# Side-chain requirements for an antibody Fv against a DUF1488 protein

The site on this DUF1488 domain-containing protein from Aliarcobacter butzleri poses a problem of mixed chemistry. Its helices, strands and loops place acidic and polar groups beside hydrophobic ones, and a binder must cover the latter without stranding the former. None of the binders here has been made or assayed, so all structures and outcomes are predictions.

Target sequence: MLEIYLNLPSTIIGGYLVVYGHTTINSNDIKVSCQISQEFLEDISGGRTDYFQIFKDNCFSIEILAENKLSTNRDVDRSGELIKIKILAIDKNEFDSLC

Starting Fv: VH: QVQLQESGAELVRPGASVKLSCKASGYNFGYHRLNWVKQRPGQGLEWIGNIYMFNDDTNYNQKFKDKATLTVDKSSNTAYIQLSSPTSEDSAVYYCTRGQKLADYWGQGTTLTVSA VL: DIQLTQSPALMSASPGEKVTMTCSASSSKGFIYWYQQKPRSSPKPWIYLTRNLSSGVPARFSGSGSGTSYSLTISSMEAEDAATYYCQQFANYEGTFGGGTKLELK

Predicted structure:
Amino acid sequence: MLEIYLNLPSTIIGGYLVVYGHTTINSNDIKVSCQISQEFLEDISGGRTDYFQIFKDNCFSIEILAENKLSTNRDVDRSGELIKIKILAIDKNEFDSLC
Amino acid sequence: QVQLQESGAELVRPGASVKLSCKASGYNFGYHRLNWVKQRPGQGLEWIGNIYMFNDDTNYNQKFKDKATLTVDKSSNTAYIQLSSPTSEDSAVYYCTRGQKLADYWGQGTTLTVSA
Amino acid sequence: DIQLTQSPALMSASPGEKVTMTCSASSSKGFIYWYQQKPRSSPKPWIYLTRNLSSGVPARFSGSGSGTSYSLTISSMEAEDAATYYCQQFANYEGTFGGGTKLELK
């Protein structure tokens, strides 16, 4: 069973809010970065640009979207020591349907 | 191996505050939410609340806000539930669980009996 | 507040029968999680995010549903499946359980 906790400090890089966290796979804690496009955050908030606060307001639902992407291996990069997951503007409909 | 070891059965009189414990091992205690769940004899499950040790975030079922207080001791990896002013309606098995959306690990349960 | 209604409260099935039980949510949003509990035992995680089987759950189990209506299905009943099944829904880290469906072996 897979849960992602997006609970570590965040930063802004190249049009993304990058939020760090962890998940547990086979009893091992693995670090995760969730790269959330600013466009996605604007789209789900009706045009707001306080990206970290938009993330915090929607953290529960964003974690579920990231879990779905990880479980279906969509927009996921496992090549490094941490797992990288992208959330893009095209994911808004999936986000809305998970909520 | 993840383990949630709960304290032993308790018998208390009405009004005598009680504190049940759950000692966690086999995982990073600070990285996971821990929940408490109530089950009365022959009844279903009721979610009481959770606590996230990383930032001390606590969520409560509104029904239990005036009944239960959730705390943690990070140095001993132990979570607690304190029940104020117990009545016979508080007699139940209390489970601690790990998770924030699915409880993937459950303690063995602590039976609390409140008898007049 | 979220309310979950499980139906039926009690049912029985013979080995090999298809079993379906339902969980109705008062809200059209959220996710359904399922737990199996046998007598004198702690509940076990069974299905997460409506349709994904937890580790060790037999492939004869499936979860489905959307909106306010969800179900757990056993394609072919086995004796070990006799248990009480609970659904749960979380919203913003706050959870609610359904009342349970007790499944007995006929």

Binder residues carry the prefix HC (heavy chain) or LC (light chain) and are numbered sequentially along each chain, while unprefixed residues belong to the target. Each round modifies the reference, meaning the best design so far.

## Round 1

HC L102->M, in CDR-H3, scores above the starting design and becomes the reference. Like leucine, methionine packs against M1 and hydrogen-bonds to E3 through its backbone. Its flexible side chain may fit the target's N-terminus better, and CDR-H1 also gains contacts with N7 and D29.

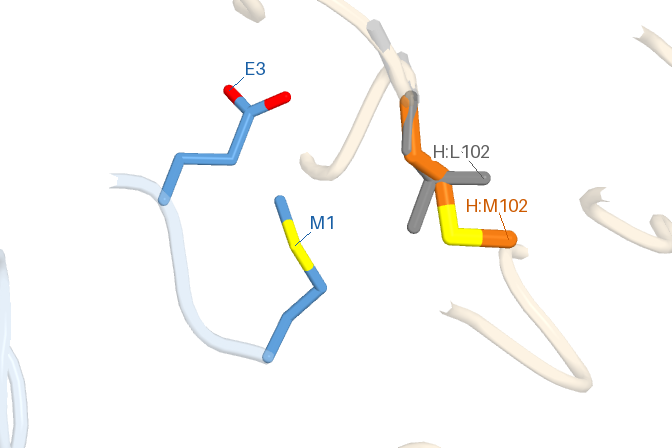
HC L102->M beside M1 and E3, with the old side chain gray, the new one orange and target residues blue. In every panel, a dashed line is a polar contact in that particular model; some don't hold up in repeat predictions, and the text doesn't count them.

## Round 2

HC Y31->N (CDR-H1), HC D104->R (CDR-H3) and LC Y93->L (CDR-L3) together score far below the reference. No reliable complex is predicted. The original residues touch H22 and D29, M1, and F60 and E63, respectively, so the damage could arise in any of these places.

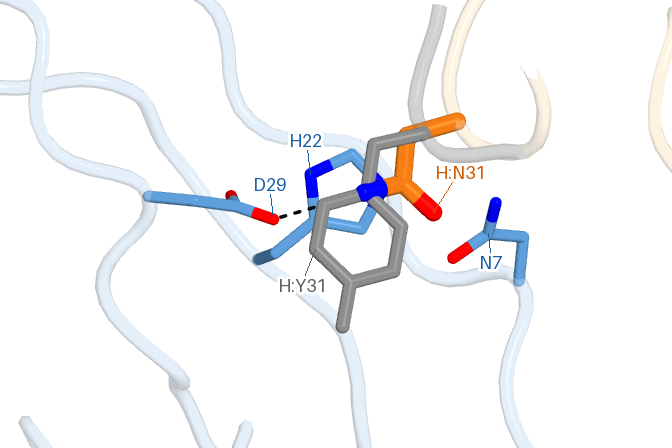
HC Y31->N near N7, H22 and D29.

## Round 3

Combining HC Y31->H, HC G99->K (CDR-H3) and LC L49->I (CDR-L2) gives a design that scores far below the reference. Its placement is uncertain. Lysine may crowd the spot where glycine skims E3 and Y5, but the substitutions facing H22 and E67 could also contribute.

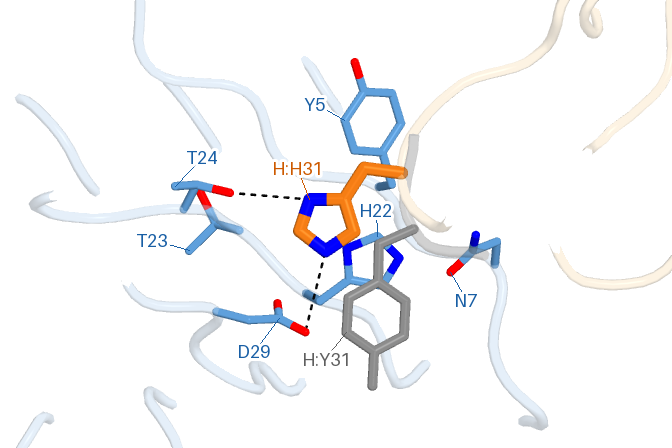
HC Y31->H with Y5, N7, H22, T24 and D29.

## Round 4

HC R98->S, at the base of CDR-H3, scores far below the reference. The binding mode becomes unclear, although the arginine only grazes T24. Target contacts do not explain this, but arginine here commonly braces an antibody's CDR-H3 loop.

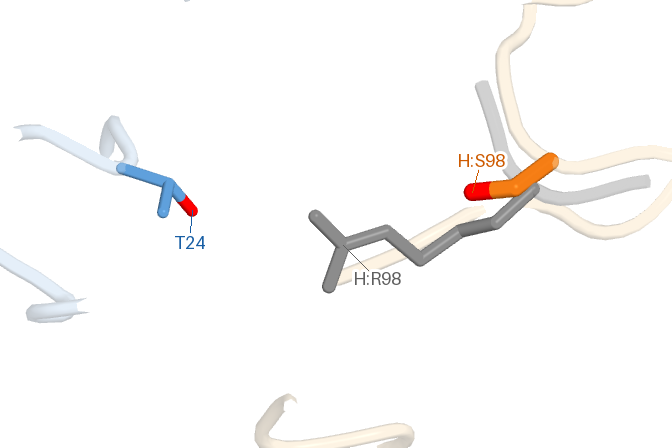
HC R98->S near T24.

## Round 5

With HC N28->E in CDR-H1, the design scores level with the reference, which is retained. Both side chains merely brush D29, so the added charge probably stays in solvent. Neighboring contacts shift without evident benefit.

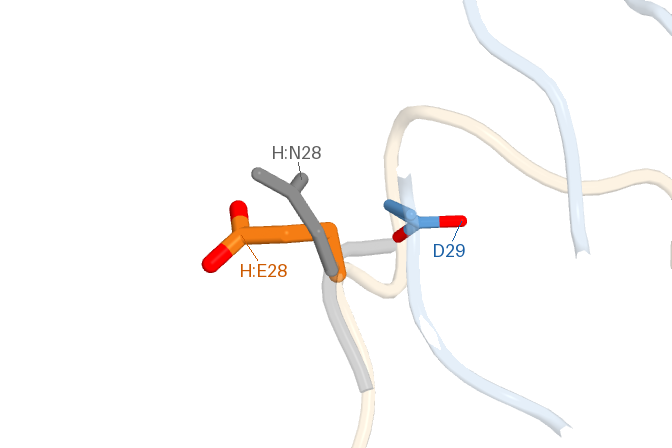
HC N28->E near D29.

## Round 6

HC H32->G (CDR-H1), with HC Q100->D and HC K101->Y (CDR-H3), scores far below the reference. No dependable pose emerges. The histidine contacts Y5 and D29, the glutamine hydrogen-bonds to E3, I4, Y5 and E63, and the lysine pairs with E63 and E67. Adding a carboxylate near these acids is a plausible but untested cause.

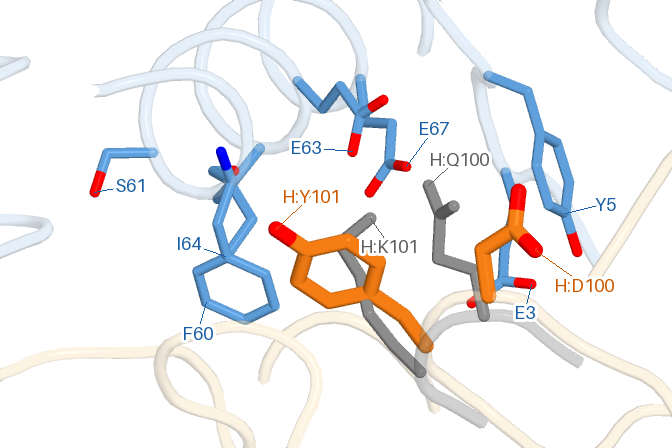
HC K101->Y and HC Q100->D, laid onto the earlier pose, among E3, Y5, F60, E63, I64 and E67.

## Round 7

On its own, HC D104->S scores far below the reference. Serine scarcely reaches M1, against which aspartate packs, and hydrogen bonds to Y5, N7 and D29 disappear elsewhere. These distant losses suggest that the aspartate helps shape CDR-H3, perhaps by pairing with HC R98.

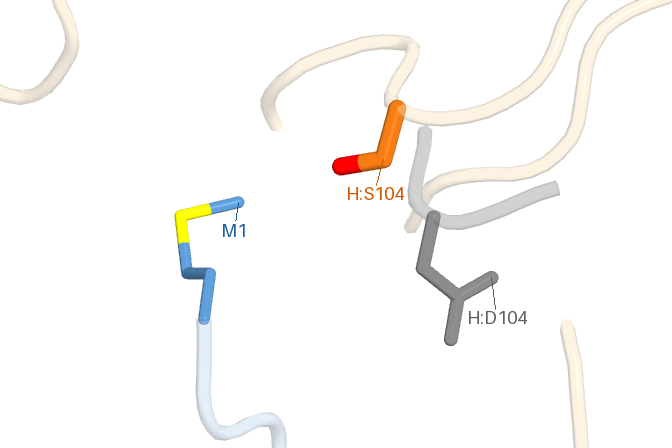
HC D104->S beside M1.

## Round 8

HC K101->F, LC N52->F (CDR-L2) and LC Y93->I jointly score above the reference, and all are carried forward. HC F101 gives up the salt bridges to E63 and E67 but keeps the backbone bond to E3 and packs against E3, F60 and I64. LC F52 reaches S71 and T72, where asparagine has no stable contact. LC I93 stays on F60 without tyrosine's hydrogen bonds. Nonpolar packing apparently compensates for the lost polar interactions, though individual contributions are unresolved.

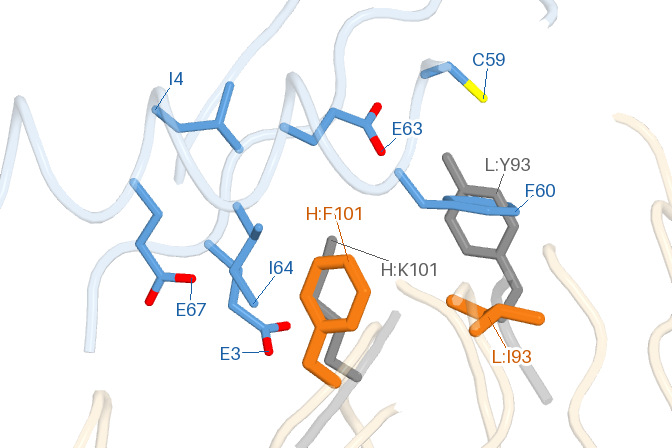
HC K101->F and LC Y93->I around E3, F60, E63, I64 and E67.

## Round 9

The set HC Y31->N, HC Y52->F (CDR-H2) and LC K29->R (CDR-L1) scores above the reference and replaces it. HC N31 still packs on H22 and adds hydrogen bonds to H22 and D29, the latter a natural partner for an amide. HC F52 keeps its packing on Y5 and N7 but loses a hydrogen bond to N7, while LC R29 remains peripheral. The new bonds may explain the gain, and asparagine's presence here suggests that round 2 suffered from its other substitutions or their context.

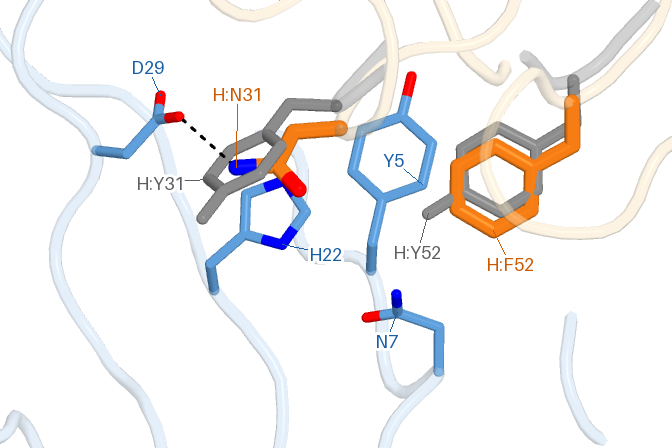
HC Y31->N and HC Y52->F with Y5, N7, H22 and D29.

## Round 10

The framework substitution LC Y48->E scores far below the reference. The Fv no longer docks convincingly. Tyrosine packs against M1, and a carboxylate is probably a poor replacement beside that nonpolar side chain on an already acidic surface.

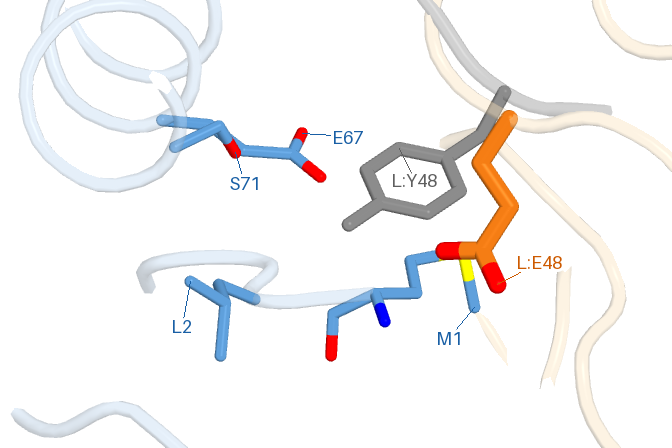
LC Y48->E, laid onto the earlier pose, near M1, L2, E67 and S71.

## Round 11

A design carrying HC N28->I, HC F52->V and HC D104->W scores far below the reference. Its orientation is unresolved. Valine may be too short to cover Y5 and N7, and tryptophan may disrupt the loop beside M1. HC N28 has little target contact to lose.

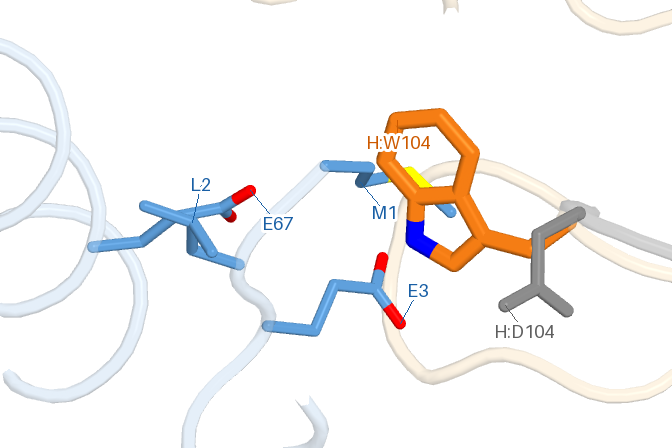
HC D104->W, laid onto the earlier pose, near M1, L2, E3 and E67.

## Round 12

HC N31->Y, HC F54->D (CDR-H2) and LC I93->Y score far below the reference. HC D54 abandons the packing on N7 and L8, and HC Y31 loses the hydrogen bonds to H22 and D29. LC Y93 regains its bonds to F60 and E63, while contacts made by HC R33 and LC G30 lapse. Both tyrosines occur in earlier references, which makes aspartate the leading suspect.

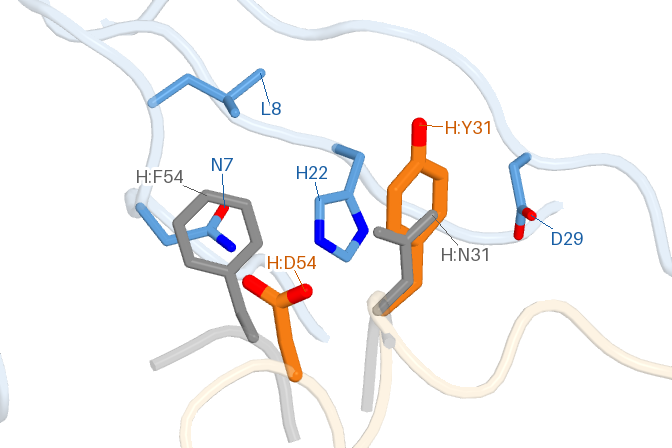
HC N31->Y and HC F54->D with N7, L8, H22 and D29.

## Round 13

Alone, LC L49->G scores far below the reference. The predicted arrangement becomes unreliable. Leucine lies against E67 and N68, so glycine probably leaves a gap along this helix and may loosen CDR-L2.

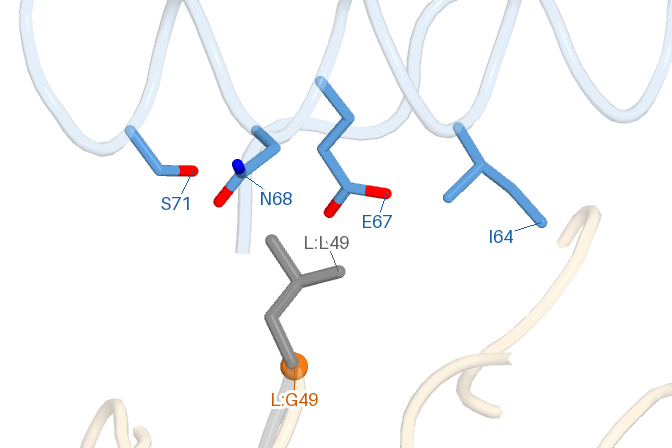
LC L49->G, laid onto the earlier pose, facing I64, E67, N68 and S71.

## Round 14

When HC N31->G, LC F31->E (CDR-L1) and LC L49->I are combined, the result scores far below the reference. No credible complex forms in the prediction. Glycine removes the amide facing D29, glutamate replaces a ring lying on I64, N68 and L98, and isoleucine alters the shape presented to E67. Charge on the hydrophobic patch seems especially costly, but is not tested separately.

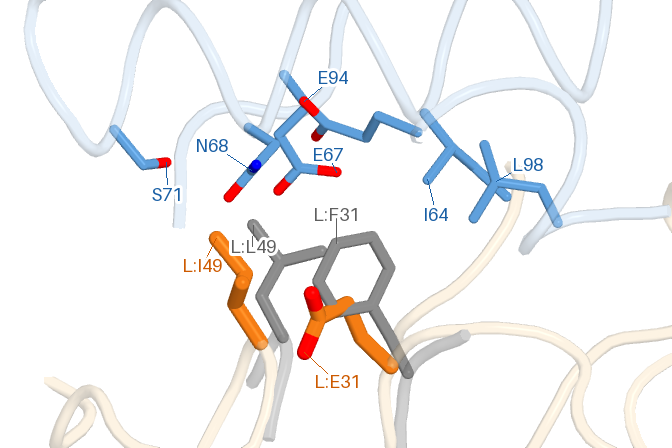
LC F31->E and LC L49->I, laid onto the earlier pose, near I64, E67, N68, E94 and L98.

## Round 15

HC F101->L, LC R29->I and LC F52->H together score far below the reference. Leucine keeps I64 and the backbone bond to E3 but loses packing on E3 and F60. LC H52 leaves S71 and T72, and LC I29 loses a slight touch on the C-terminus. The pose shifts, and bonds to Y5, T24 and D29 break, perhaps because the smaller side chains seat the Fv less well.

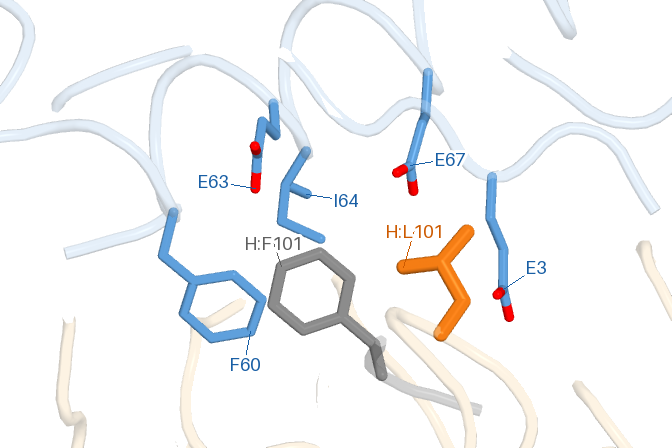
HC F101->L among E3, F60, E63, I64 and E67.

## Round 16

With LC G30->S (CDR-L1), LC F31->L and LC F52->K, the design scores far below the reference. Serine touches L98 but loses glycine's backbone hydrogen bond with S97. Leucine only skims I64 and L98, and lysine finds no lasting partner. The Fv moves, consistent with reduced packing across the light chain.

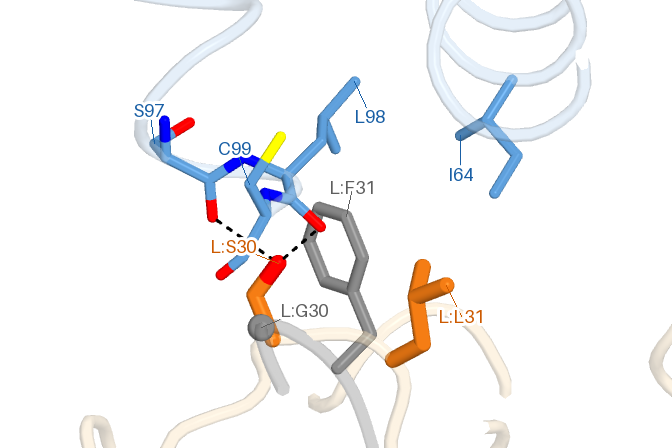
LC F31->L and LC G30->S near I64, S97, L98 and C99, with the old binder laid onto the new pose.

## Round 17

HC D104->E, LC R29->N and LC R51->D (CDR-L2) score far below the reference. The binding geometry is left in doubt. The arginines only brush the C-terminus and the helix at N68 and T72, so contacts explain little. Lost positive charge near an acidic target, or a longer acid beside M1, could be responsible.

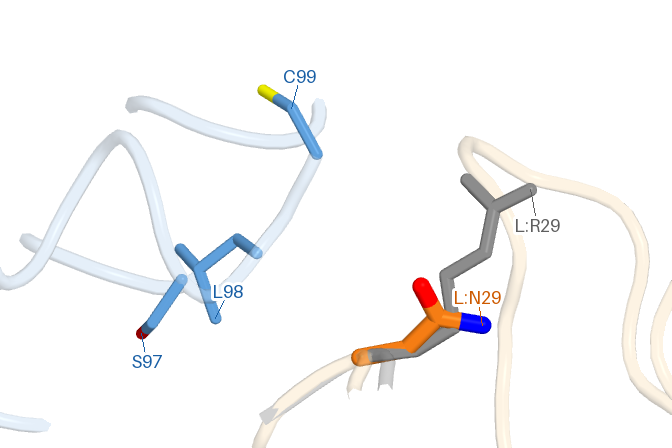
LC R29->N, laid onto the earlier pose, near S97, L98 and C99.

## The final design and what the target wants

The best design is that of round 9, which scores far above the start and has a confidently predicted interface. It carries HC Y31->N, HC Y52->F, HC K101->F, HC L102->M, LC K29->R, LC N52->F and LC Y93->I.

Final Fv: VH: QVQLQESGAELVRPGASVKLSCKASGYNFGNHRLNWVKQRPGQGLEWIGNIFMFNDDTNYNQKFKDKATLTVDKSSNTAYIQLSSPTSEDSAVYYCTRGQFMADYWGQGTTLTVSA VL: DIQLTQSPALMSASPGEKVTMTCSASSSRGFIYWYQQKPRSSPKPWIYLTRFLSSGVPARFSGSGSGTSYSLTISSMEAEDAATYYCQQFANIEGTFGGGTKLELK

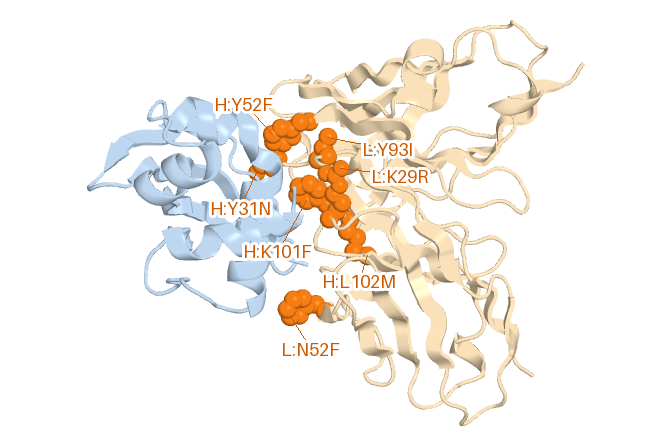
The final complex, with the target pale blue, the binder pale orange and side chains that differ from the start shown as orange spheres.

The predictions favor a hydrogen-bonded grip on the target's N-terminal segment, surrounded by nonpolar packing. HC R33, HC Q100 and the backbones of HC F101 and HC M102 bind E3 through Y5. Single substitutions support methionine at HC 102 and tyrosine at LC 48 against M1, leucine at LC 49 against E67 and N68, and retention of HC R98 and HC D104 at the base of CDR-H3.

Combined substitutions point, less firmly, to phenylalanines at HC 101 for F60 and I64, HC 52 and HC 54 for Y5 through L8, LC 31 for I64 and L98, and LC 52 for S71 and T72. They also suggest an amide at HC 31 for D29, glycine at LC 30 for S97, and a hydrophobic residue at LC 93 for F60. Salt bridges to E63 and E67 appear dispensable when packing replaces them.

The predictions disfavor shrinking the main packing residues, placing acids against hydrophobic patches, and altering the base of CDR-H3, even where it hardly meets the target.